# Reading a nanobody interface on a bacterial HPt domain-containing protein

The surface this nanobody covers on its target, a bacterial HPt domain-containing protein, has two parts: a helical face that mixes glutamates with hydrophobic side chains, and a neighbouring strand.

Target sequence: MSLEKIIVNIDPDLEELIPGFLENRIKDIEILKNAAGQGDLAALKSVGHSLKGVGGGYGFAKITELGAGIEASAIINDMERINQLISDLTDYLQSIEVKYQ

Starting nanobody: QVQLQESGGGLVQAGGSLRLSCTTSGFTDILAVVSWFRQAPGEEREFVGAIDVRSGRTYYADSVKGRFTISRDNAKNTFYLQMNSLKTEDTAVYYCAASHVLYSRLDNPEHYPYWGQGTQVTVSS

Modelled complex:
């Protein structure tokens, strides 16, 4: 379990946009957990692709990495890895502290 | 979605105490922070204090430090604001707010997507 915070430094000019962006990632986790529980590979692939596309724009490279992993794993029907990657995304978001500098 | 509901407000004499409750429901298992704000008529919403849900660490505005305490009942998804040594300046509508993400600036209302409807606290002299 991560007991330390991962500091994410964000351009202050983006401060008003980041809360909405991150709340959407929380909603994505709910969608991913439901899709994984139902074996819905199309939804997993789609949300993984979306996460891959959005993470780099605001300095959340880990989100991009995990999204790419989820998409790739959904393509090959690797549910064990998909569940691990969803857990990793959840742990990441619980471990970050957003700081504007 | 997370829903928040405050309770426990009321009328109290200066020097008295009140305990406010914030009950949370919905997608609450990964909440990162719960905070209390207050707003007096004609004023901007003012930060009162916060609790980091994972660590239990608490933070307070200077104006309430030593008088107010935030705590949690894990079994009931409920957070408390214990207010002691109340002053007439503490009169306000009190709100709880929550976020799944921890931001360093705990006192910025824009960092909280979820808010309760508020409970009135009136401190009479």
């Amino acid at each position: 379990m991560s007991l330390e915070k991962i500091i994410v430094n964000i351009d202050p000019d983006l401060e008003e946009l980041i809360p909405g962006f991150l709340e959407n990632r929380i909603k994505d986790i709910e969608i991913l957990k439901n899709a994984a529980g139902q074996g819905d590979l199309a939804a997993l692939k789609s949300v993984g692709h979306s996460l891959k596309g959005v993470g780099g724009g605001y300095g959340f490279a880990k989100i991009t990495e995990l999204g790419a992993g989820i998409e790739a794993s959904a393509i090959i029907n690797d549910m064990e890895r998909i569940n691990q990657l969803i857990s990793d995304l959840t742990d990441y978001l619980q471990s970050i502290e957003v700081k504007y500098q | 979605q997370v829903q928040l509901q405050e309770s426990g407000g009321g009328l109290v004499q200066a020097g008295g105490s009140l305990r406010l409750s914030c009950t949370t429901s919905g997608f609450t298992d990964i909440l990162a922070v719960v905070s209390w704000f207050r707003q007096a008529p004609g004023e901007e919403r003012e930060f009162v204090g916060a609790i980091d849900v994972r660590s239990g660490r608490t933070y307070y505005a200077d104006s309430v430090k030593g008088r107010f305490t935030i705590s949690r009942d894990n079994a009931k998804n409920t957070f408390y604001l214990q207010m002691n040594s109340l002053k007439t300046e503490d009169t306000a509508v009190y709100y709880c707010a929550a976020s799944h993400v921890l931001y360093s600036r705990l006192d910025n209302p824009e960092h909280y997507p979820y808010w309760g409807q508020g409970t009135q606290v009136t401190v009479s002299s």

All structures and binding effects here come from computation, not measurement. Residues are numbered sequentially along each chain, without an antibody numbering scheme. Each design makes one or more swaps in the template, meaning the best design so far.

## Design 1: Glu110Leu

With Glu110Leu, the binder is predicted to bind more tightly. Either side chain at this CDR3 position only grazes target Glu16 and Pro19, so the benefit plausibly comes from removing a negative charge beside an acidic patch. Although binder Asp52 loses its salt bridge to target Lys5, this design becomes the template.

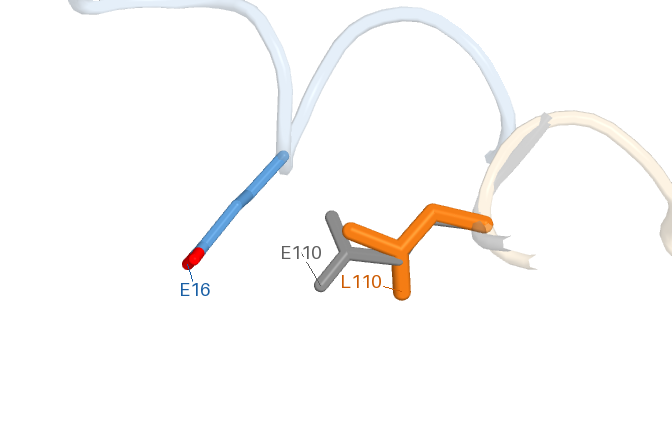
Glu110Leu beside target Glu16, with the old side chain gray, the new one orange and the target blue. Throughout, dashed lines are the polar contacts of just the one model drawn; only those that persist from model to model count as bonds in the text.

## Design 2: Ile30Leu/His100Ser

Against the template, Ile30Leu/His100Ser raises predicted affinity. In CDR1, Leu30 keeps isoleucine's contacts with target Ile26, Thr90 and Gln94 and also reaches Ile29. In CDR3, Ser100 stays against target Ile26 but lacks histidine's hydrogen bond to Glu23 in this model. Fuller hydrophobic packing may explain the gain, though neither swap is tested alone. Both carry forward.

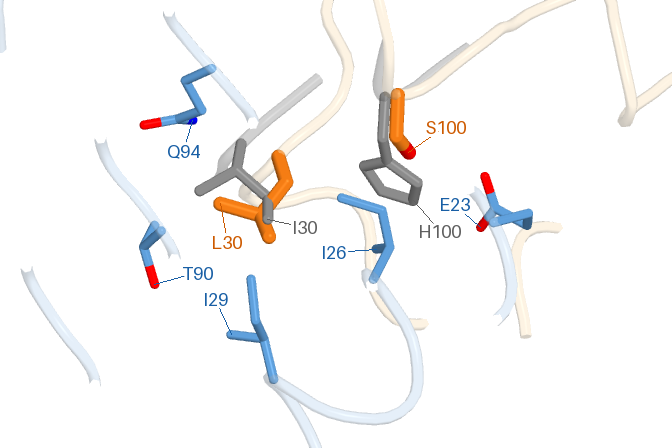
Ile30Leu/His100Ser with target Glu23, Ile26, Ile29, Thr90 and Gln94.

## Design 3: Phe27Val/Leu102Val/Pro113Ser

The Phe27Val/Leu102Val/Pro113Ser change leaves predicted affinity about the same. The smaller valines reach less far: binder position 27 loses target Ile26, and position 102 loses target Lys5 while keeping its backbone hydrogen bond to Val98. Binder Ser113 rests on target Glu23 as proline does. The lost packing seems dispensable in this combination, and the template stays.

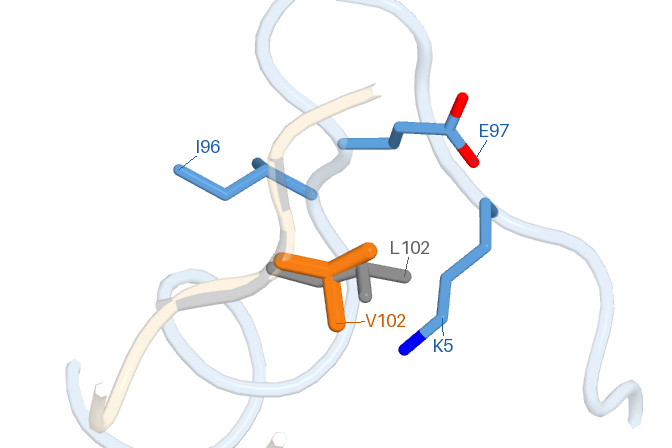
Leu102Val with target Lys5, Ile96 and Glu97.

## Design 4: Leu102Arg/Asn108Arg/Pro113Ala

Consider Leu102Arg/Asn108Arg/Pro113Ala: predicted affinity rises. Binder Arg108 turns a hydrogen bond with target Glu15 into a salt bridge. Binder Arg102 gives up leucine's contact with target Lys5 but still lies against Glu97, and binder Ala113 still touches target Glu23. Positive charge probably suits this acidic surface, although the credit cannot be divided. All three CDR3 swaps enter the template.

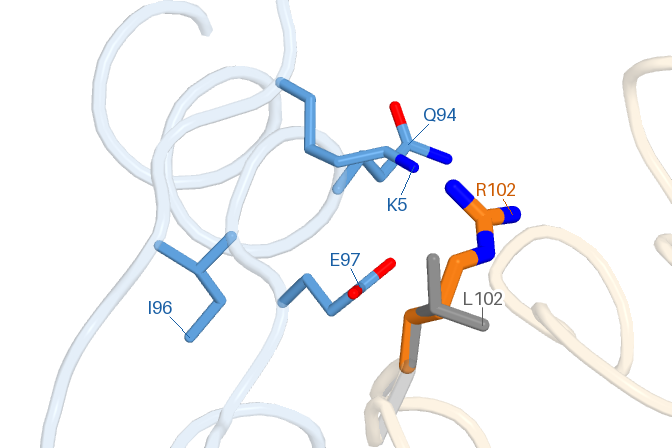
Leu102Arg with target Lys5, Gln94, Ile96 and Glu97.

## Design 5: Leu30Ile/Arg102Pro/Tyr103Ile

With Leu30Ile/Arg102Pro/Tyr103Ile, the binder is predicted to bind far less tightly. No reliable pose emerges, so we reason from the template. There, binder Arg102 pairs its backbone with target Val98, and binder Tyr103 covers target Pro19, Val98 and Tyr100. Proline lacks an amide hydrogen and could disrupt the pairing, while the isoleucines may pack less fully.

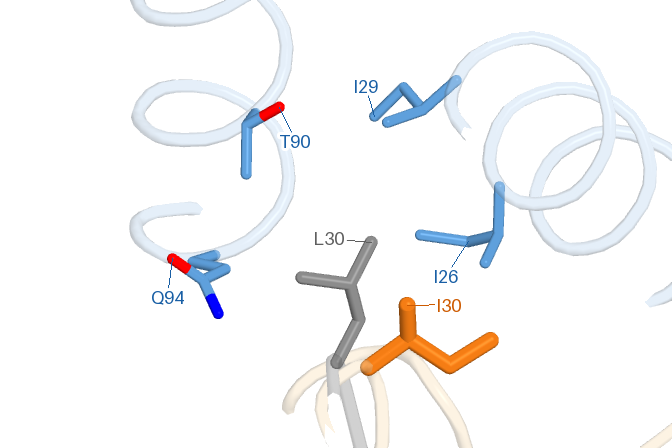
Leu30Ile laid onto the template's pose, with target Ile26, Ile29, Thr90 and Gln94.

## Design 6: Arg102Pro/His111Phe/Ala113Gly

Against the template, Arg102Pro/His111Phe/Ala113Gly sharply lowers predicted affinity, and the binder's placement is uncertain. Proline again may disturb the strand pairing. Phenylalanine cannot reproduce the hydrogen bond from binder His111 to target Glu15, and glycine has no side chain to lay against target Glu23. Any of these could contribute.

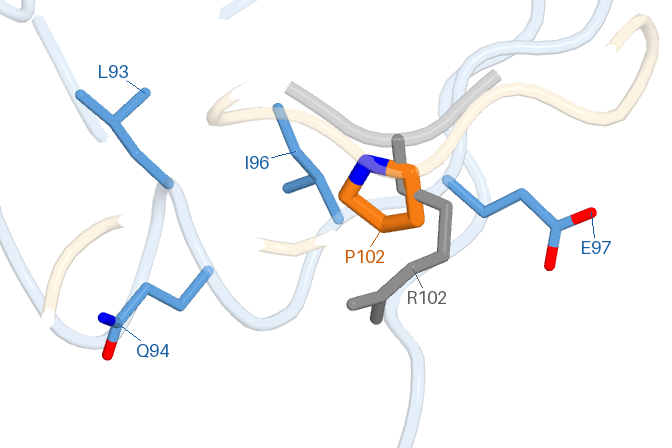
Arg102Pro with target Leu93, Gln94, Ile96 and Glu97.

## Design 7: Arg54Asn/Tyr103Trp/Tyr114Arg

The Arg54Asn/Tyr103Trp/Tyr114Arg change decreases predicted affinity. In CDR2, Asn54 loses arginine's hold on target Gln94. The larger ring of binder Trp103 gains target Ile18 and Leu22 but leaves target Tyr100. Binder Arg114 only brushes target Glu23, which also loses the hydrogen bonds it makes with binder Ser100 in the current template. An opposite charge nearby does not guarantee a salt bridge.

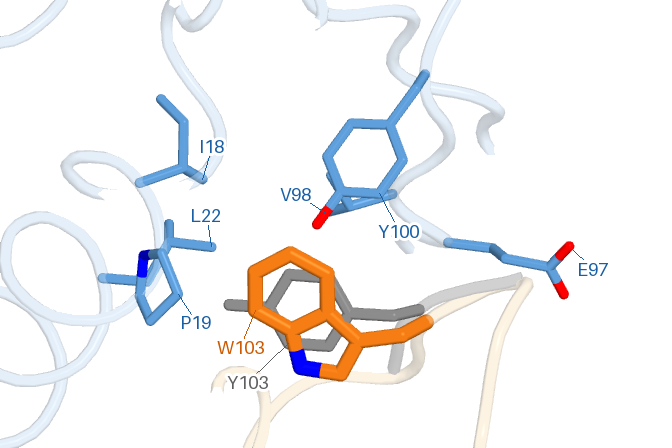
Tyr103Trp with target Ile18, Pro19, Leu22, Val98 and Tyr100.

## Design 8: Arg102Gln/Tyr103Trp/Arg108Lys

Consider Arg102Gln/Tyr103Trp/Arg108Lys: predicted affinity falls steeply. Yet binder Gln102 keeps the backbone pairing, Lys108 keeps the salt bridge to target Glu15, and binder Trp103 adds target Ile18. Elsewhere, binder Ser100 loses a hydrogen bond to target Glu23, and binder Val101 leaves target Ile96. These modest changes do not explain so large a drop.

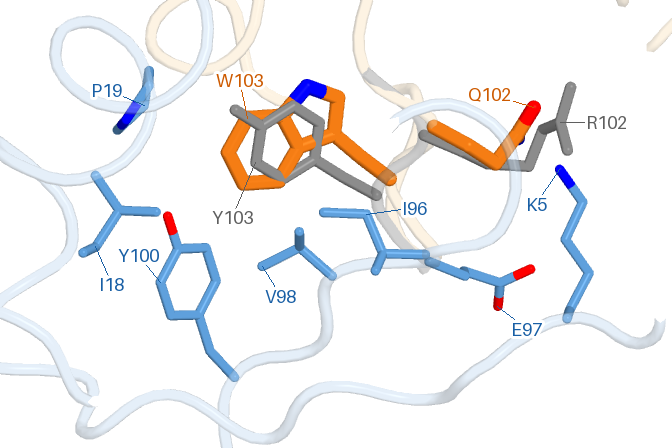
Arg102Gln/Tyr103Trp with target Ile18, Pro19, Glu97, Val98 and Tyr100.

## Design 9: Leu30Gly/Val101Gln/Arg102Gly

With Leu30Gly/Val101Gln/Arg102Gly, binding is predicted to be much weaker, and no dependable complex is modelled. Glycine removes the packing side chain of binder Leu30, while glutamine puts a polar group where binder Val101 meets target Leu22 and Ile96. Lost hydrophobic contact is a likely cause, perhaps with a floppier CDR3 from Gly102.

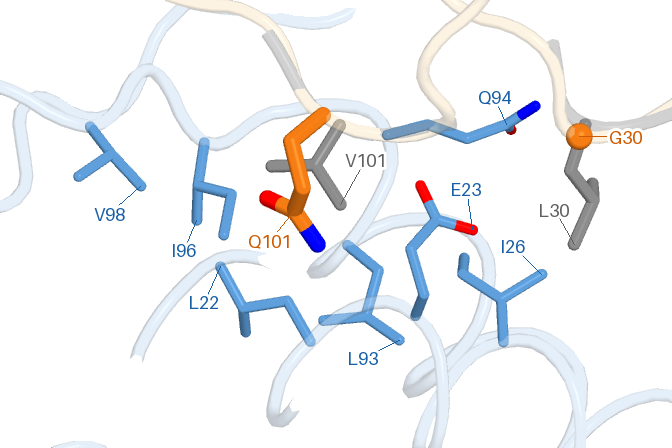
Leu30Gly/Val101Gln laid onto the template's pose, with target Leu22, Ile26, Gln94 and Ile96.

## Design 10: Arg54Met

Arg54Met keeps predicted affinity near the template's level. Binder Arg54 leans on target Gln94 and hydrogen-bonds to its backbone, whereas methionine makes no lasting contact. New hydrogen bonds may compensate: binder Arg102 takes up that backbone, and binder Gln1 reaches target Glu30. The template retains Arg54, though it appears dispensable.

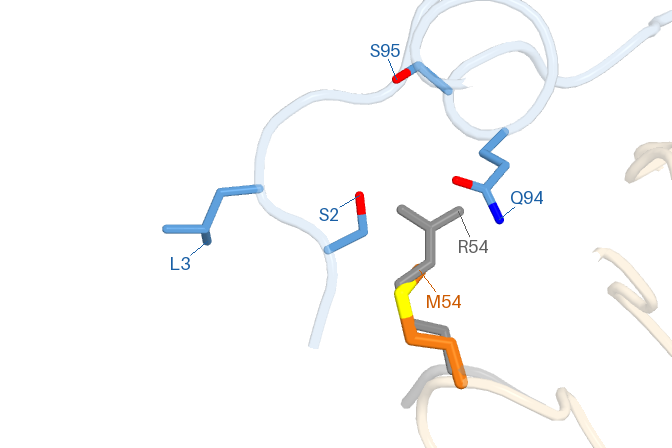
Arg54Met with target Ser2, Leu3, Gln94 and Ser95.

## Design 11: Phe27Lys/Tyr103Ala

The Phe27Lys/Tyr103Ala change greatly decreases predicted affinity and leaves the pose unresolved. Two binder rings disappear, one from target Ile26 and Glu30, the other from target Pro19, Val98 and Tyr100. Since Design 3 tolerates valine at binder position 27, losing Tyr103 is the likelier cause, though lysine's charge may also matter.

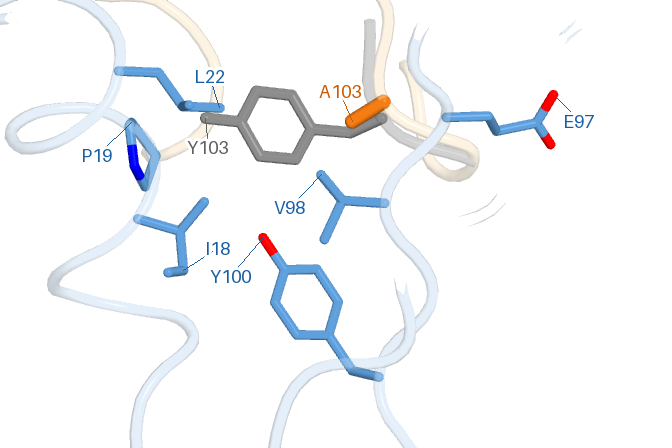
Tyr103Ala with target Ile18, Pro19, Leu22, Val98 and Tyr100.

## Design 12: Phe27Tyr/Leu30Val/Arg54Ile

Consider Phe27Tyr/Leu30Val/Arg54Ile: predicted affinity is lowered. Binder Tyr27 loses target Ile26, the shorter binder Val30 loses target Ile29, Thr90 and Gln94, and binder Ile54 finds no steady partner. Similar losses at positions 27 and 54 are tolerated in Designs 3 and 10, which points tentatively to Val30.

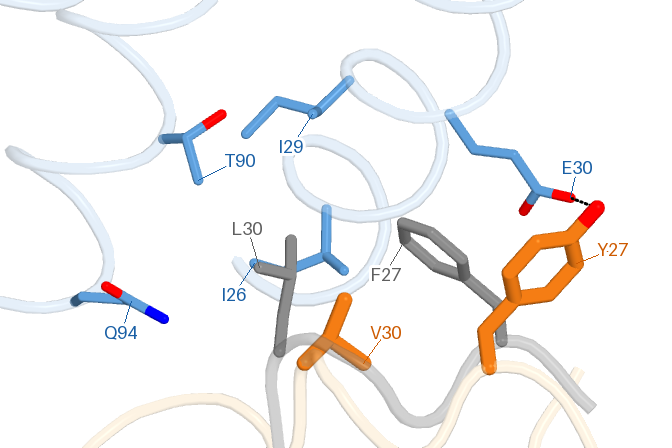
Phe27Tyr/Leu30Val with target Ile26, Ile29, Glu30, Thr90 and Gln94.

## Design 13: Val101Phe/Leu110Arg/Tyr114His

With Val101Phe/Leu110Arg/Tyr114His, the binder is expected to bind less tightly. Binder Phe101 adds target Glu23, Ile26 and Leu93 to valine's contacts. However, binder Arg110 loses target Glu16, and binder His114 hydrogen-bonds to target Glu23 without packing against it. The bulky phenylalanine may displace its neighbours, so more contacts need not mean a better fit.

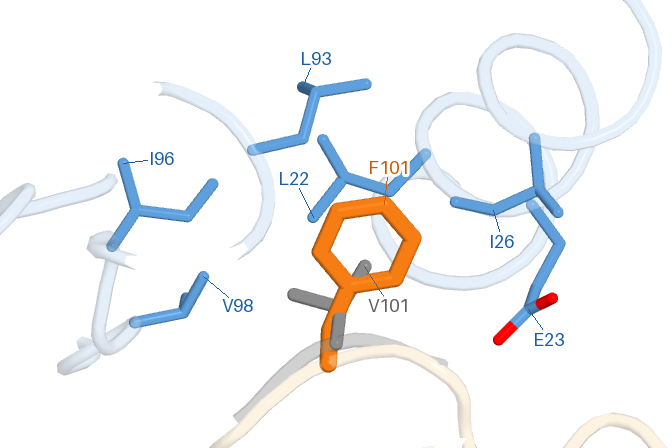
Val101Phe with target Leu22, Glu23, Ile26, Leu93 and Ile96.

## Design 14: Tyr114Phe

Against the template, Tyr114Phe keeps predicted affinity roughly at baseline. Removing the hydroxyl costs a hydrogen bond to target Glu23, but the ring still rests on that residue. The bond apparently adds little, perhaps because water can replace it. The template keeps tyrosine.

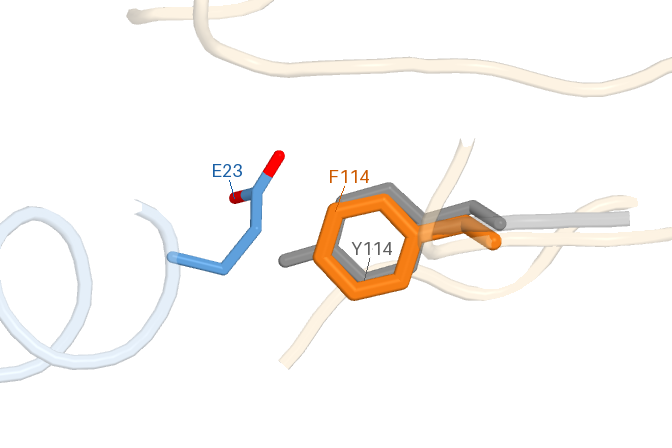
Tyr114Phe beside target Glu23.

## Design 15: Leu30Asn/Ser100Leu/Tyr103Val

The Leu30Asn/Ser100Leu/Tyr103Val change cuts predicted affinity severely, with no trustworthy pose to inspect. Asparagine brings polarity toward target Ile26 and Ile29, leucine removes the serine hydroxyl that bonds to target Glu23, and valine is probably too short to stand in for the binder's Tyr103 ring.

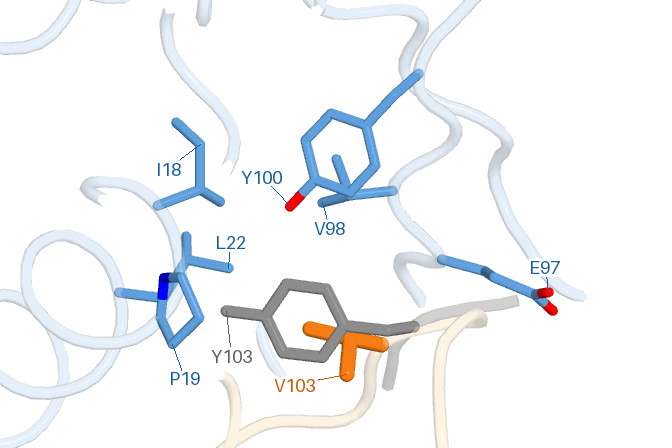
Tyr103Val with target Ile18, Pro19, Leu22, Val98 and Tyr100.

## Design 16: Ser100Lys/Arg108Asn

Consider Ser100Lys/Arg108Asn: predicted affinity is far lower. Despite its charge, binder Lys100 loses serine's hydrogen bonds to target Glu23 and forms no salt bridge. Binder Asn108 reduces the salt bridge with target Glu15 to a hydrogen bond. Binder Phe27 and Leu30 also lose packing, suggesting that the long lysine pushes CDR1 away.

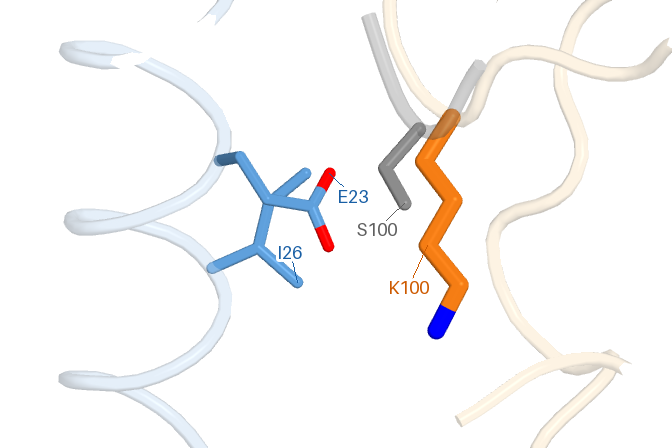
Ser100Lys with target Glu23 and Ile26.

## Design 17: Arg102Thr/Ser104Trp

With Arg102Thr/Ser104Trp, the binder is predicted to bind much less tightly and cannot be placed with confidence. In the template, both positions make backbone hydrogen bonds to target Val98, and binder Ser104 sits against target Glu97 and Lys99. Tryptophan may be too large for this close approach, although threonine could share the blame.

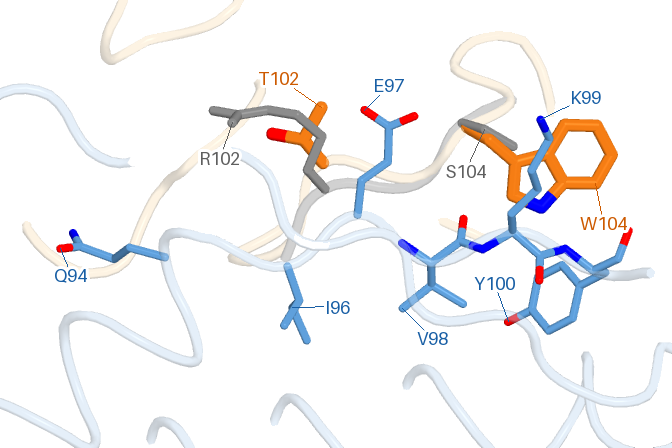
Arg102Thr/Ser104Trp laid onto the template's pose, with target Glu97, Val98 and Lys99.

## What this target wants from a binder

The best design is Design 4, which carries Ile30Leu/His100Ser/Leu102Arg/Asn108Arg/Glu110Leu/Pro113Ala. Its interface is confidently modelled, and its predicted binding is far better than that of the start.

Final sequence: QVQLQESGGGLVQAGGSLRLSCTTSGFTDLLAVVSWFRQAPGEEREFVGAIDVRSGRTYYADSVKGRFTISRDNAKNTFYLQMNSLKTEDTAVYYCAASSVRYSRLDRPLHYAYWGQGTQVTVSS

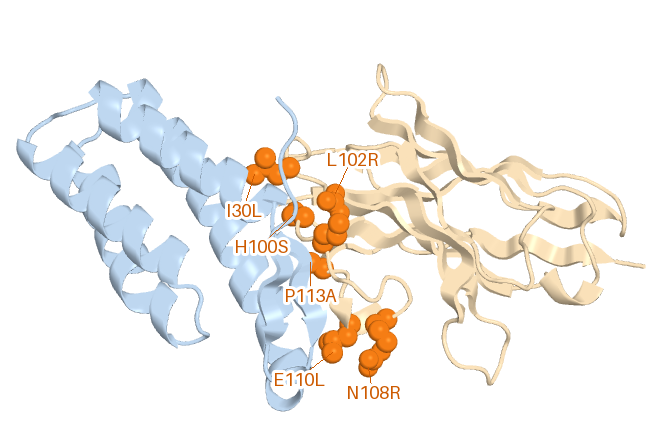
The final complex, with the target pale blue, the binder pale orange and side chains that differ from the start as orange spheres.

The predictions favor a CDR3 whose backbone pairs with target Val98 through binder positions 102 and 104, with arginine at the first and a small serine at the second. Around it, they favor hydrophobic packing of the right size: binder Tyr103 on target Pro19, Val98 and Tyr100, binder Val101 on target Leu22 and Ile96, and binder Leu30 on target Ile26 and Ile29.

On the acidic helix, they favor binder Arg108 at target Glu15, an uncharged binder Leu110 near target Glu16, and a small, polar binder Ser100 at target Glu23. The binder's Arg54 side chain and Tyr114 hydroxyl appear optional.

In the binder, the predictions argue against a negative charge at 110, proline at 102, bulk at 100 or 104, short or polar residues at 30, and replacing Tyr103. Most of these lessons come from combined swaps, so they remain inferences about individual positions.